Mutations in a nanobody against an ABM domain-containing protein

The target is a bacterial ABM domain-containing protein.

Target sequence: MAEITEIFVLKMKDPARADAIRERAREDFTQLEGVTSWKTYVTTNPDRPTLFAEIYTFPNHETAKKVTPQFGERELTKAFVDEIEEFVVGQYFTEYVSTERR

Starting nanobody, numbered sequentially rather than by an antibody scheme: QVQLQESGGGLVQPGGSLRLSCAASGFTDDFYRMSWVRQAPGEGREWVSDIIWNPGATFYADSVKGRFTIARDNVKNTLYLLMDSLKSDDTAVYYCARGDSSTISKLSGYDHWGQGTQVTVSS

Predicted complex (target, then binder):
């Protein structure tokens, strides 16, 4: 079973308010069994100060499907969702293995 | 394949309530946007509401905010629109639609549509 990476590209309503909520939400969500990590990146483009990438990892796709619905239901992670202005991208990914290597 | 079927429309008086349903089959656990879109007689399509299926984020047009609620049932694979405080301006055919979550346009990028259900609000 392959590790699953969930990648969102999001626009935040207010990055500072989102940051305060995210830090508590991260602690809450990452303590759940089956949540491996949650990392956050901000764009380097100065014209897009509200654009963030939120990256979650899970041990496999089945676990990701069971756990990720809780993100919209738990108090702290739901509060973080309320700070999102727009979902630009949201997908599950797995490692791509090149067919050029043996 | 994804198939969408709306129900729950009807005739109501102003101030009344309705619950629309959109039964969906062929859903996967991939990310997608589900939407309600309406079309009044003689007008273009108007986006009403979205839900991002996972994690369940909801968005509303200003004209319905506070009166309508979009909801989902993951077990039944059913989308709902709970409509309260209905006005004559809400009279329209209501469609449910599925879109790729990577699409940011509110009126484009839908790959599946239901047949629609008529809502008529008449005094």
């Amino acid at each position: 079973m392959a590790e699953i990476t969930e990648i969102f590209v999001l626009k935040m309503k207010d990055p500072a308010r989102a940051d305060a909520i995210r830090e508590r939400a991260r602690e809450d969500f990452t303590q759940l069994e089956g949540v491996t990590s949650w990392k956050t990146y901000v764009t380097t483009n100065p014209d897009r100060p509200t654009l963030f990438a939120e990256i979650y990892t899970f041990p496999n796709h089945e676990t990701a499907k069971k756990v990720t619905p809780q993100f919209g239901e738990r108090e702290l992670t739901k509060a973080f969702v309320d700070e999102i202005e727009e979902f630009v991208v949201g997908q599950y990914f797995t490692e791509y293995v090149s067919t050029e290597r043996r | 394949q994804v198939q969408l079927q709306e129900s729950g429309g009807g005739l109501v008086q102003p101030g009344g309530s309705l619950r629309l349903s959109c039964a969906a089959s062929g859903f996967t656990d991939d990310f997608y946007r589900m939407s309600w879109v309406r079309q009044a007689p003689g007008e273009g399509r108007e986006w009403v509401s979205d839900i991002i299926w996972n994690p369940g984020a909801t968005f509303y047009a200003d004209s319905v905010k506070g009166r309508f609620t979009i909801a989902r049932d993951n077990v039944k694979n059913t989308l709902y629109l709970l409509m309260d405080s209905l006005k004559s301006d809400d009279t329209a055919v209501y469609y449910c639609a599925r879109g790729d979550s990577s699409t940011i346009s509110k009126l484009s990028g839908y790959d599946h549509w239901g047949q629609g259900t008529q809502v008529t609000v008449s005094s």

All structures and binding outcomes below are computational predictions, and none has been measured.

Design 1. P55F replaces a proline in the nanobody's CDR2 that rests against target Phe8, Phe71 and Phe87. Predicted binding is essentially unchanged. Phe55 keeps those partners and adds target Val81 and Ile84. Binder Phe59 also gains contacts, while binder Ala57 leaves target Phe87. The extra packing may be offset by this rearrangement, and the starting nanobody remains the working design.

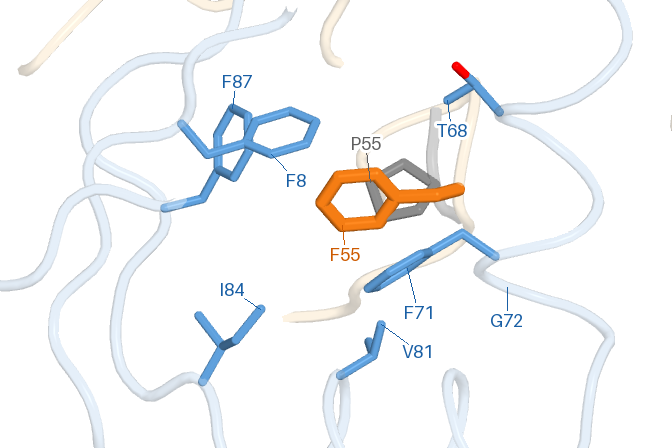
P55F, with the old side chain in gray, the new one in orange, and target residues including Phe8, Phe71 and Phe87 in blue. Each close-up shows one of several predicted models, with close polar atoms joined by dashes; only those that persist from model to model count as bonds in the text.

Design 2. D29Y changes a CDR1 aspartate with no steady target contact, and N54Y replaces a CDR2 asparagine that hydrogen-bonds to target Tyr92. Predicted affinity falls, and both mutations are dropped. The nanobody can no longer be placed reliably on the target. Loss of the small polar asparagine is a plausible cause, but the two effects cannot be separated.

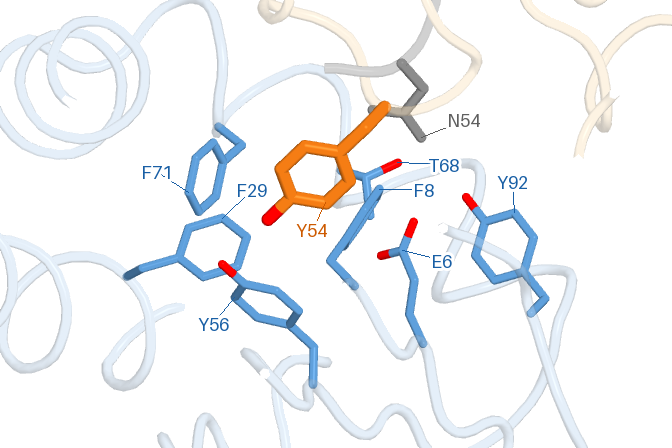
N54Y among target residues including Glu6, Phe8, Thr68 and Tyr92.

Design 3. N54F alone exchanges the same asparagine, the partner of target Tyr92, for phenylalanine. The modelled interaction gets weaker, and Asn54 stays. No dependable binding geometry emerges, but the result suggests that this site suits a compact hydrogen-bonding side chain better than an aromatic ring.

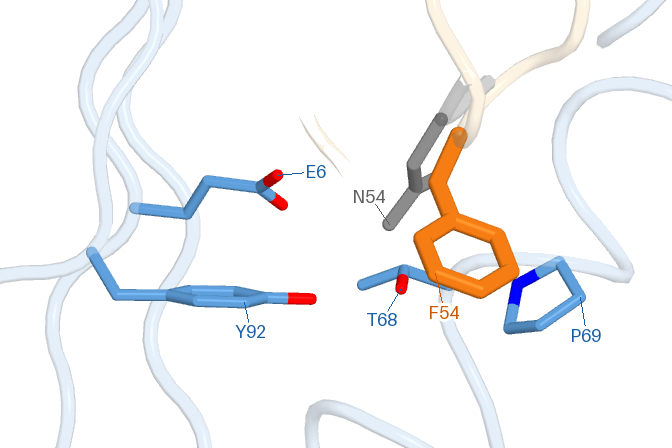
N54F with target Glu6, Thr68, Pro69 and Tyr92.

Design 4. S101I and T103I alter CDR3, where Ser101 only grazes target Phe87 and Thr103 has no consistent partner. Predicted binding is improved, and this becomes the working design. Ile101 lies against target Phe87 and Gly90, Ile103 brushes target Glu86 and Phe87, and binder Pro55 loses contact with target Phe71. Burying more nonpolar surface probably helps, although neither mutation can be credited individually.

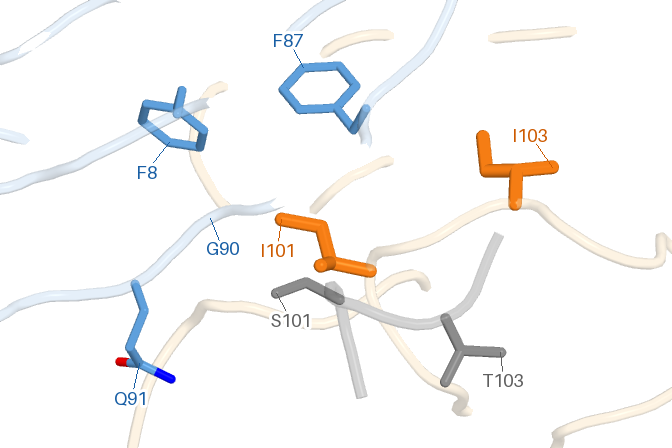
S101I and T103I with target Phe8, Phe87, Gly90 and Gln91.

Design 5. F31W enlarges the CDR1 ring that sits among target Glu6, Phe8, Gly90, Gln91 and Tyr92, while I101F replaces the isoleucine against target Phe87 and Gly90. Predicted affinity falls sharply, and neither is kept. The model gives no trustworthy complex. Since both positions adjoin target Gly90, either larger side chain, or the two together, may crowd this area.

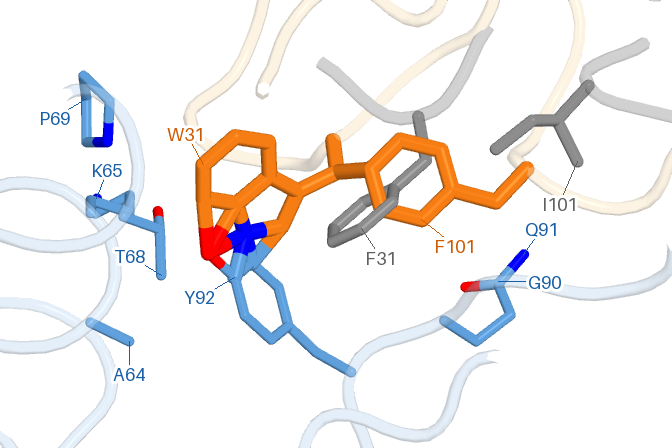
F31W and I101F with target residues including Thr68, Gly90, Gln91 and Tyr92.

Design 6. I52N substitutes asparagine for a CDR2 isoleucine that leans on target Phe87. The modelled interaction becomes much weaker, so the mutation is discarded. The nanobody's placement is now uncertain. A polar amide is probably a poor replacement for a hydrocarbon next to a phenyl ring, which offers little to compensate for lost hydrogen bonds to water.

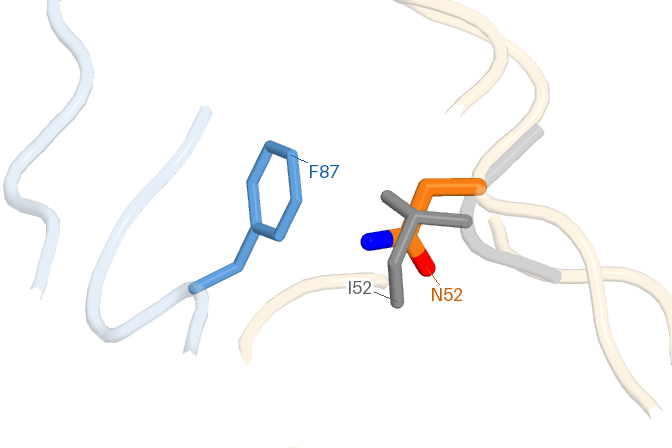
I52N with target Phe87.

Design 7. F31Y adds a hydroxyl to the binder ring that contacts target Glu6, Phe8 and Gly90 through Tyr92. Predicted binding is reduced, and Phe31 is retained. Tyr31 preserves the packing and hydrogen-bonds to target Glu6. Binder Asn54, which bonds to Glu6 in the working design, switches to target Thr68, and binder Pro55 regains target Phe71. The new bond may not repay the cost of burying a hydroxyl.

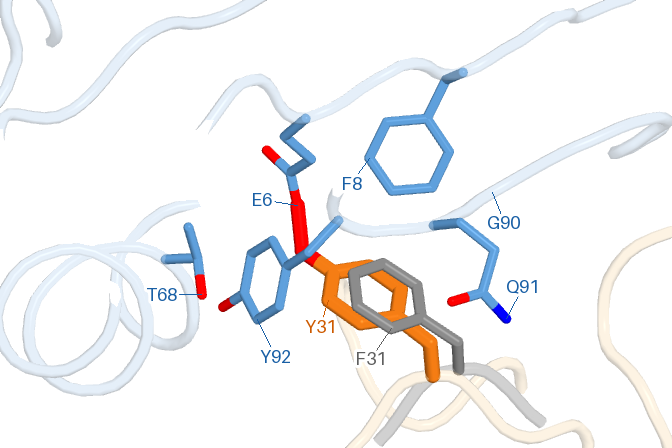
F31Y with target Glu6, Phe8, Thr68, Gly90, Gln91 and Tyr92.

Design 8. D29Q changes a binder residue now in light contact with target Gln91, and P55L replaces the proline against target Phe8, Val81 and Phe87. The pair weakens the modelled interaction and is set aside. Gln29 has no steady partner. Leu55 touches target Phe8, Phe71 and Phe87 and forms a backbone-to-backbone hydrogen bond with target Gly72. CDR1 gains some packing, but binder Asn54 loses its bond to target Glu6, which may outweigh the gains. Either mutation could be responsible.

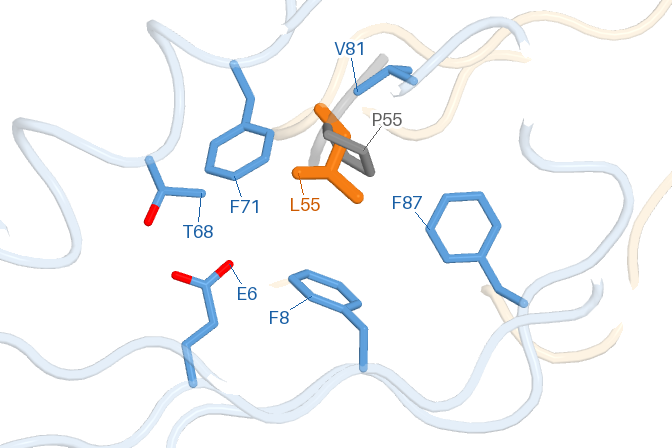
P55L among target residues including Phe8, Phe71, Val81 and Phe87.

Design 9. I52V removes one carbon from the CDR2 side chain that meets target Phe87. Predicted affinity rises, and Val52 joins the working design. Valine touches the same ring, so the contacts do not explain the gain. It may fit the space more comfortably while keeping isoleucine's branch at the beta carbon.

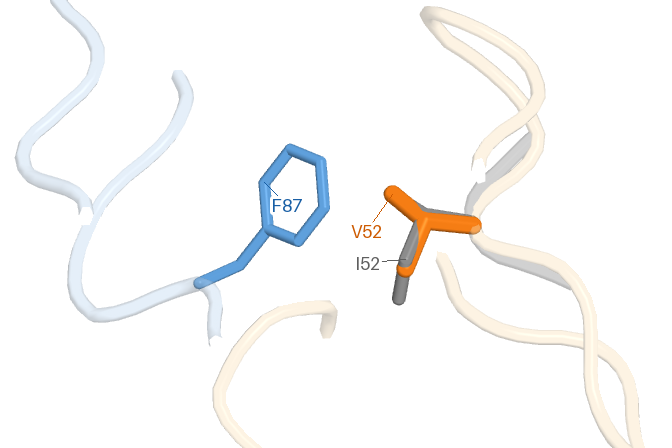
I52V with target Phe87.

Design 10. V52K and I101E put charges at two binder positions that touch target Phe87, with Ile101 also meeting target Gly90. Predicted binding is greatly reduced, and both are rejected. No reliable arrangement of the two proteins is found. Charged groups are costly to remove from water, which probably makes them ill-suited to this nonpolar patch.

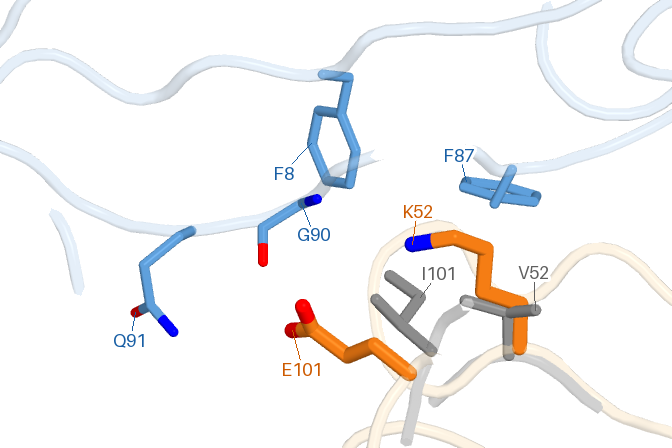
V52K and I101E superimposed on the earlier design's pose, with target Phe8, Phe87, Gly90 and Gln91.

Design 11. I101E alone replaces the CDR3 isoleucine next to target Phe87 and Gly90. A large fall in predicted affinity follows, and Ile101 stays. The complex is too uncertain for its contacts to be read. Glutamate is damaging even without Lys52, probably because it trades hydrophobic packing for a charge beside an aromatic ring.

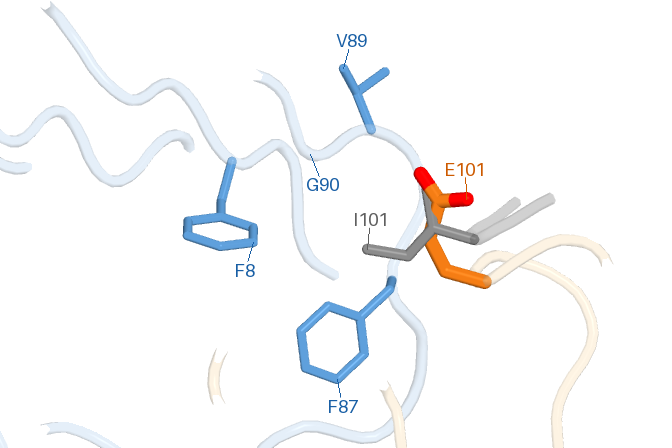
I101E with target Phe8, Phe87, Val89 and Gly90.

Design 12. R33Q changes a CDR1 arginine that just reaches target Phe87, and N54Y removes the asparagine bonded to target Glu6. The modelled interaction gets far weaker, and the working design is left as it is. The nanobody has no well-defined placement. This agrees with the earlier results for aromatic residues at position 54, though losing the arginine may also contribute.

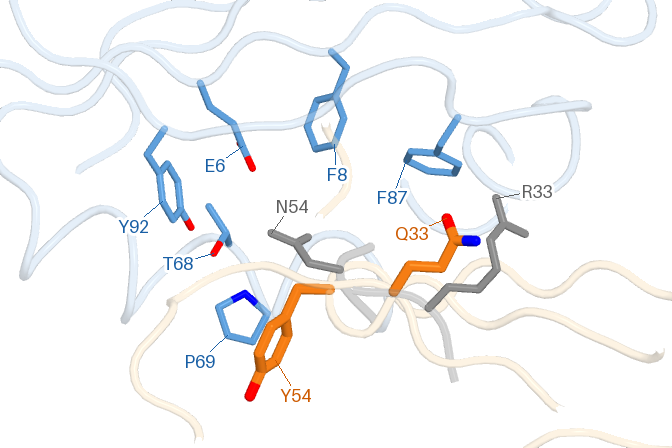
R33Q and N54Y with target residues including Glu6, Phe87 and Tyr92.

Design 13. R33F puts a phenyl ring in place of that arginine, whose contact with target Phe87 is marginal. Predicted affinity drops steeply, so Arg33 is kept. No convincing complex results, and so slight a contact does not account for the loss. The arginine may support neighboring loops or complement the acidic target surface nearby.

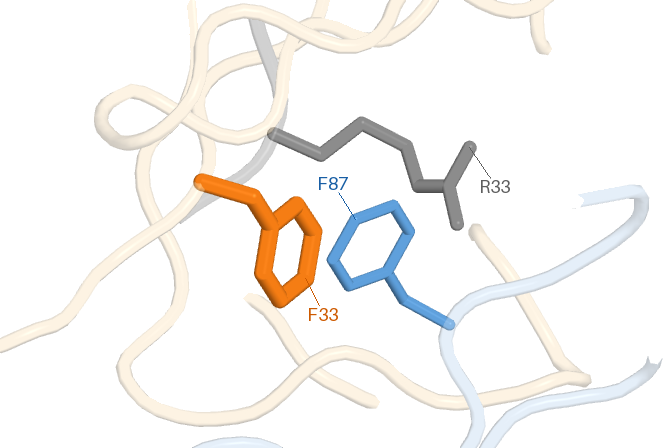
R33F with target Phe87.

Design 14. V52L lengthens the binder side chain against target Phe87 and moves its branch one carbon outward. Predicted binding is much reduced, and Val52 remains. The binding geometry is unresolved. Leucine matches the earlier isoleucine in size and is similarly hydrophobic, so this position appears to depend on shape, with a preference for beta branching.

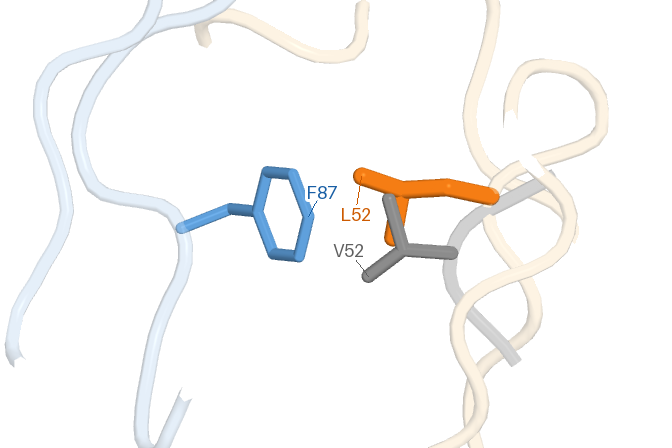
V52L with target Phe87.

Design 15. F31Y is now made alongside Val52, again changing the ring among target Glu6, Phe8, Gly90, Gln91 and Tyr92. The modelled interaction weakens, and the mutation is dropped. Tyr31 keeps these contacts and bonds to Glu6, this time with no changes elsewhere. That points to the hydroxyl itself, through crowding or loss of hydration, as a likelier cause than the shift of binder Asn54 in design 7.

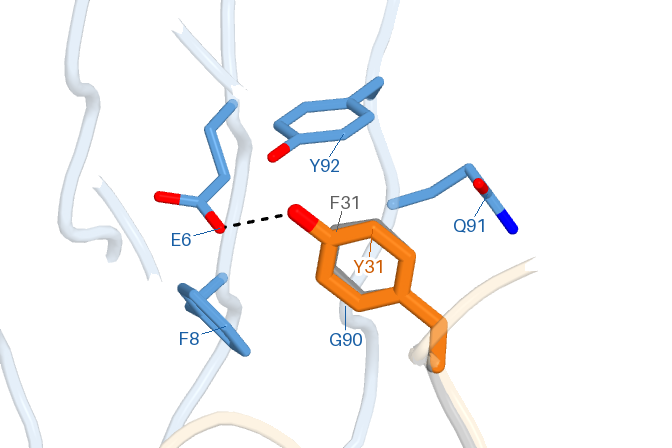
F31Y with target Glu6, Phe8, Gly90, Gln91 and Tyr92.

Design 16. S105R replaces a CDR3 serine that makes no lasting contact with the target. Predicted binding improves, and Arg105 is carried forward. It forms a salt bridge with target Glu85 and a hydrogen bond to that residue's backbone, while binder Phe59 loses contact with Glu85. The long, positive side chain probably helps by reaching an acidic residue that serine cannot.

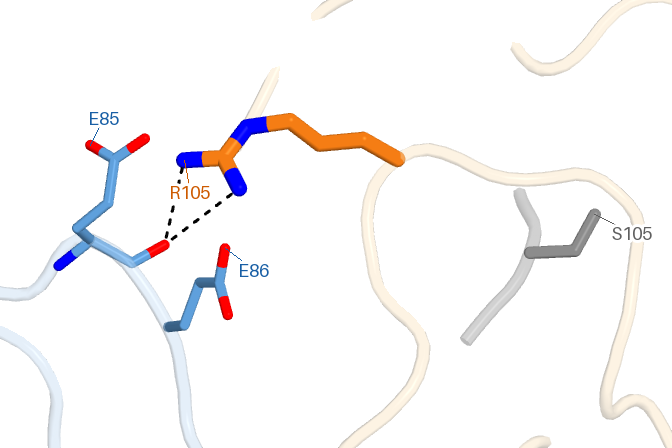
S105R with target Glu85 and Glu86, the earlier binder superimposed on the new pose.

Design 17. G56F adds a large side chain to a CDR2 glycine that skims target Val81. Predicted affinity falls a long way, and Gly56 is retained. Phe56 lies against target Gly72, binder Asp30 gains a salt bridge with target Lys65, and binder Pro55 meets target Phe71. However, the nanobody's framework Arg72 loses its hydrogen bond to the backbone of target Pro69. Glycine may permit a loop shape or close approach that phenylalanine prevents.

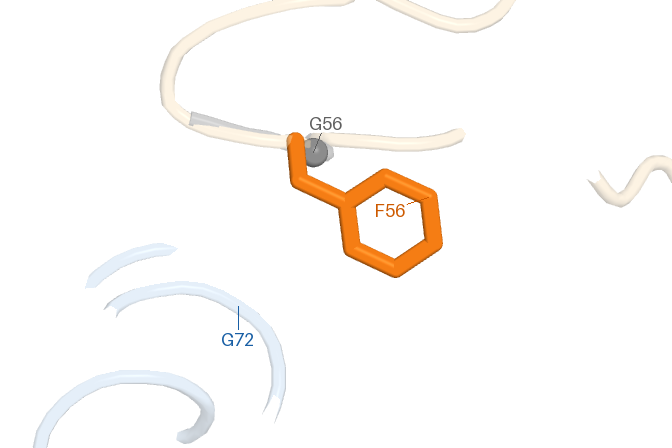
G56F with target Gly72.

Design 18. G99S changes a CDR3 glycine with no regular target partner. The result is a much weaker modelled interaction, and the glycine stays. Ser99 has no steady partner either, but binder Asn54 switches from target Glu6 to Thr68 and binder Phe59 regains target Glu85. Binder Pro55 and Arg72 lose their respective contacts with target Phe8 and Pro69. The serine probably acts indirectly, by disturbing how the loops fit together.

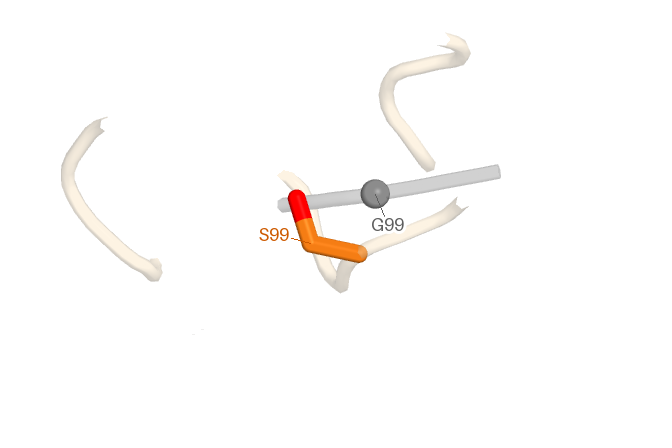
G99S, with no target residue close enough to be drawn.

Design 19. I101P places proline at the CDR3 position that covers target Phe87 and Gly90. Predicted binding is sharply reduced, and the mutation is not kept. Pro101 makes only glancing contact with Phe87, although binder Asp30 gains a hydrogen bond to target Tyr92. Lost packing is a likely cause, and proline's restricted backbone may also distort the loop.

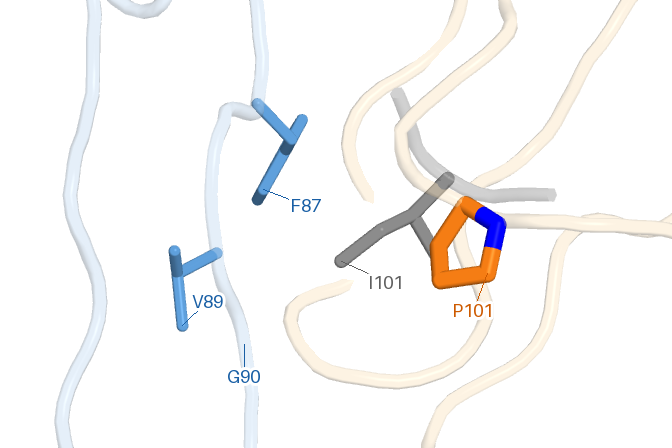
I101P with target Phe87, Val89 and Gly90.

The best design overall is design 16, which carries I52V, S101I, T103I and S105R. Its predicted binding is greatly improved over the starting nanobody, and its interface is modelled with confidence.

Final sequence: QVQLQESGGGLVQPGGSLRLSCAASGFTDDFYRMSWVRQAPGEGREWVSDIVWNPGATFYADSVKGRFTIARDNVKNTLYLLMDSLKSDDTAVYYCARGDISIIRKLSGYDHWGQGTQVTVSS

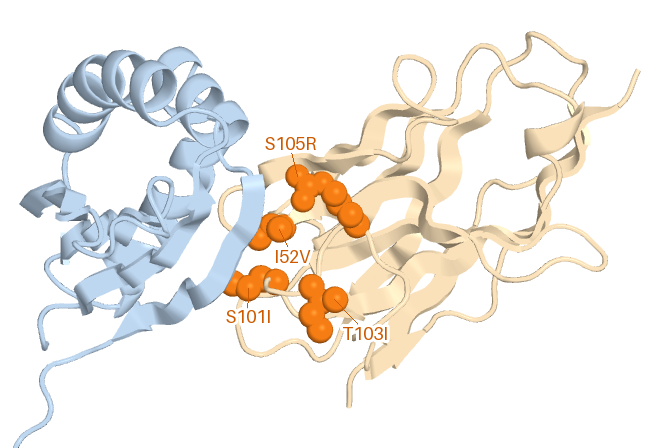
The final complex, with the target in pale blue, the nanobody in pale orange, and side chains that differ from the start as orange spheres.

The predictions favor a binder that surrounds target Phe87 with well-fitted nonpolar side chains, here Val52, Pro55, Ala57, Phe59 and Ile101. Binder position 52 does best with small, beta-branched valine, and position 101 with isoleucine, introduced together with Ile103. Phenylalanine at position 55 offers no advantage over proline. Beside this cluster, binder Phe31 fits against target Glu6, Phe8 and Gly90 through Tyr92, and is preferred to tyrosine.

The favored polar contacts join binder Asn54 to target Glu6, binder Arg72 to the backbone of target Pro69, and binder Arg105 to target Glu85. The predictions also favor keeping binder Arg33, Gly56 and Gly99, although they touch the target little or not at all. They argue against asparagine or leucine at position 52, aromatic rings at 54, and glutamate or proline at 101. An added contact appears useful only when the side chain making it also suits the space and the loop around it.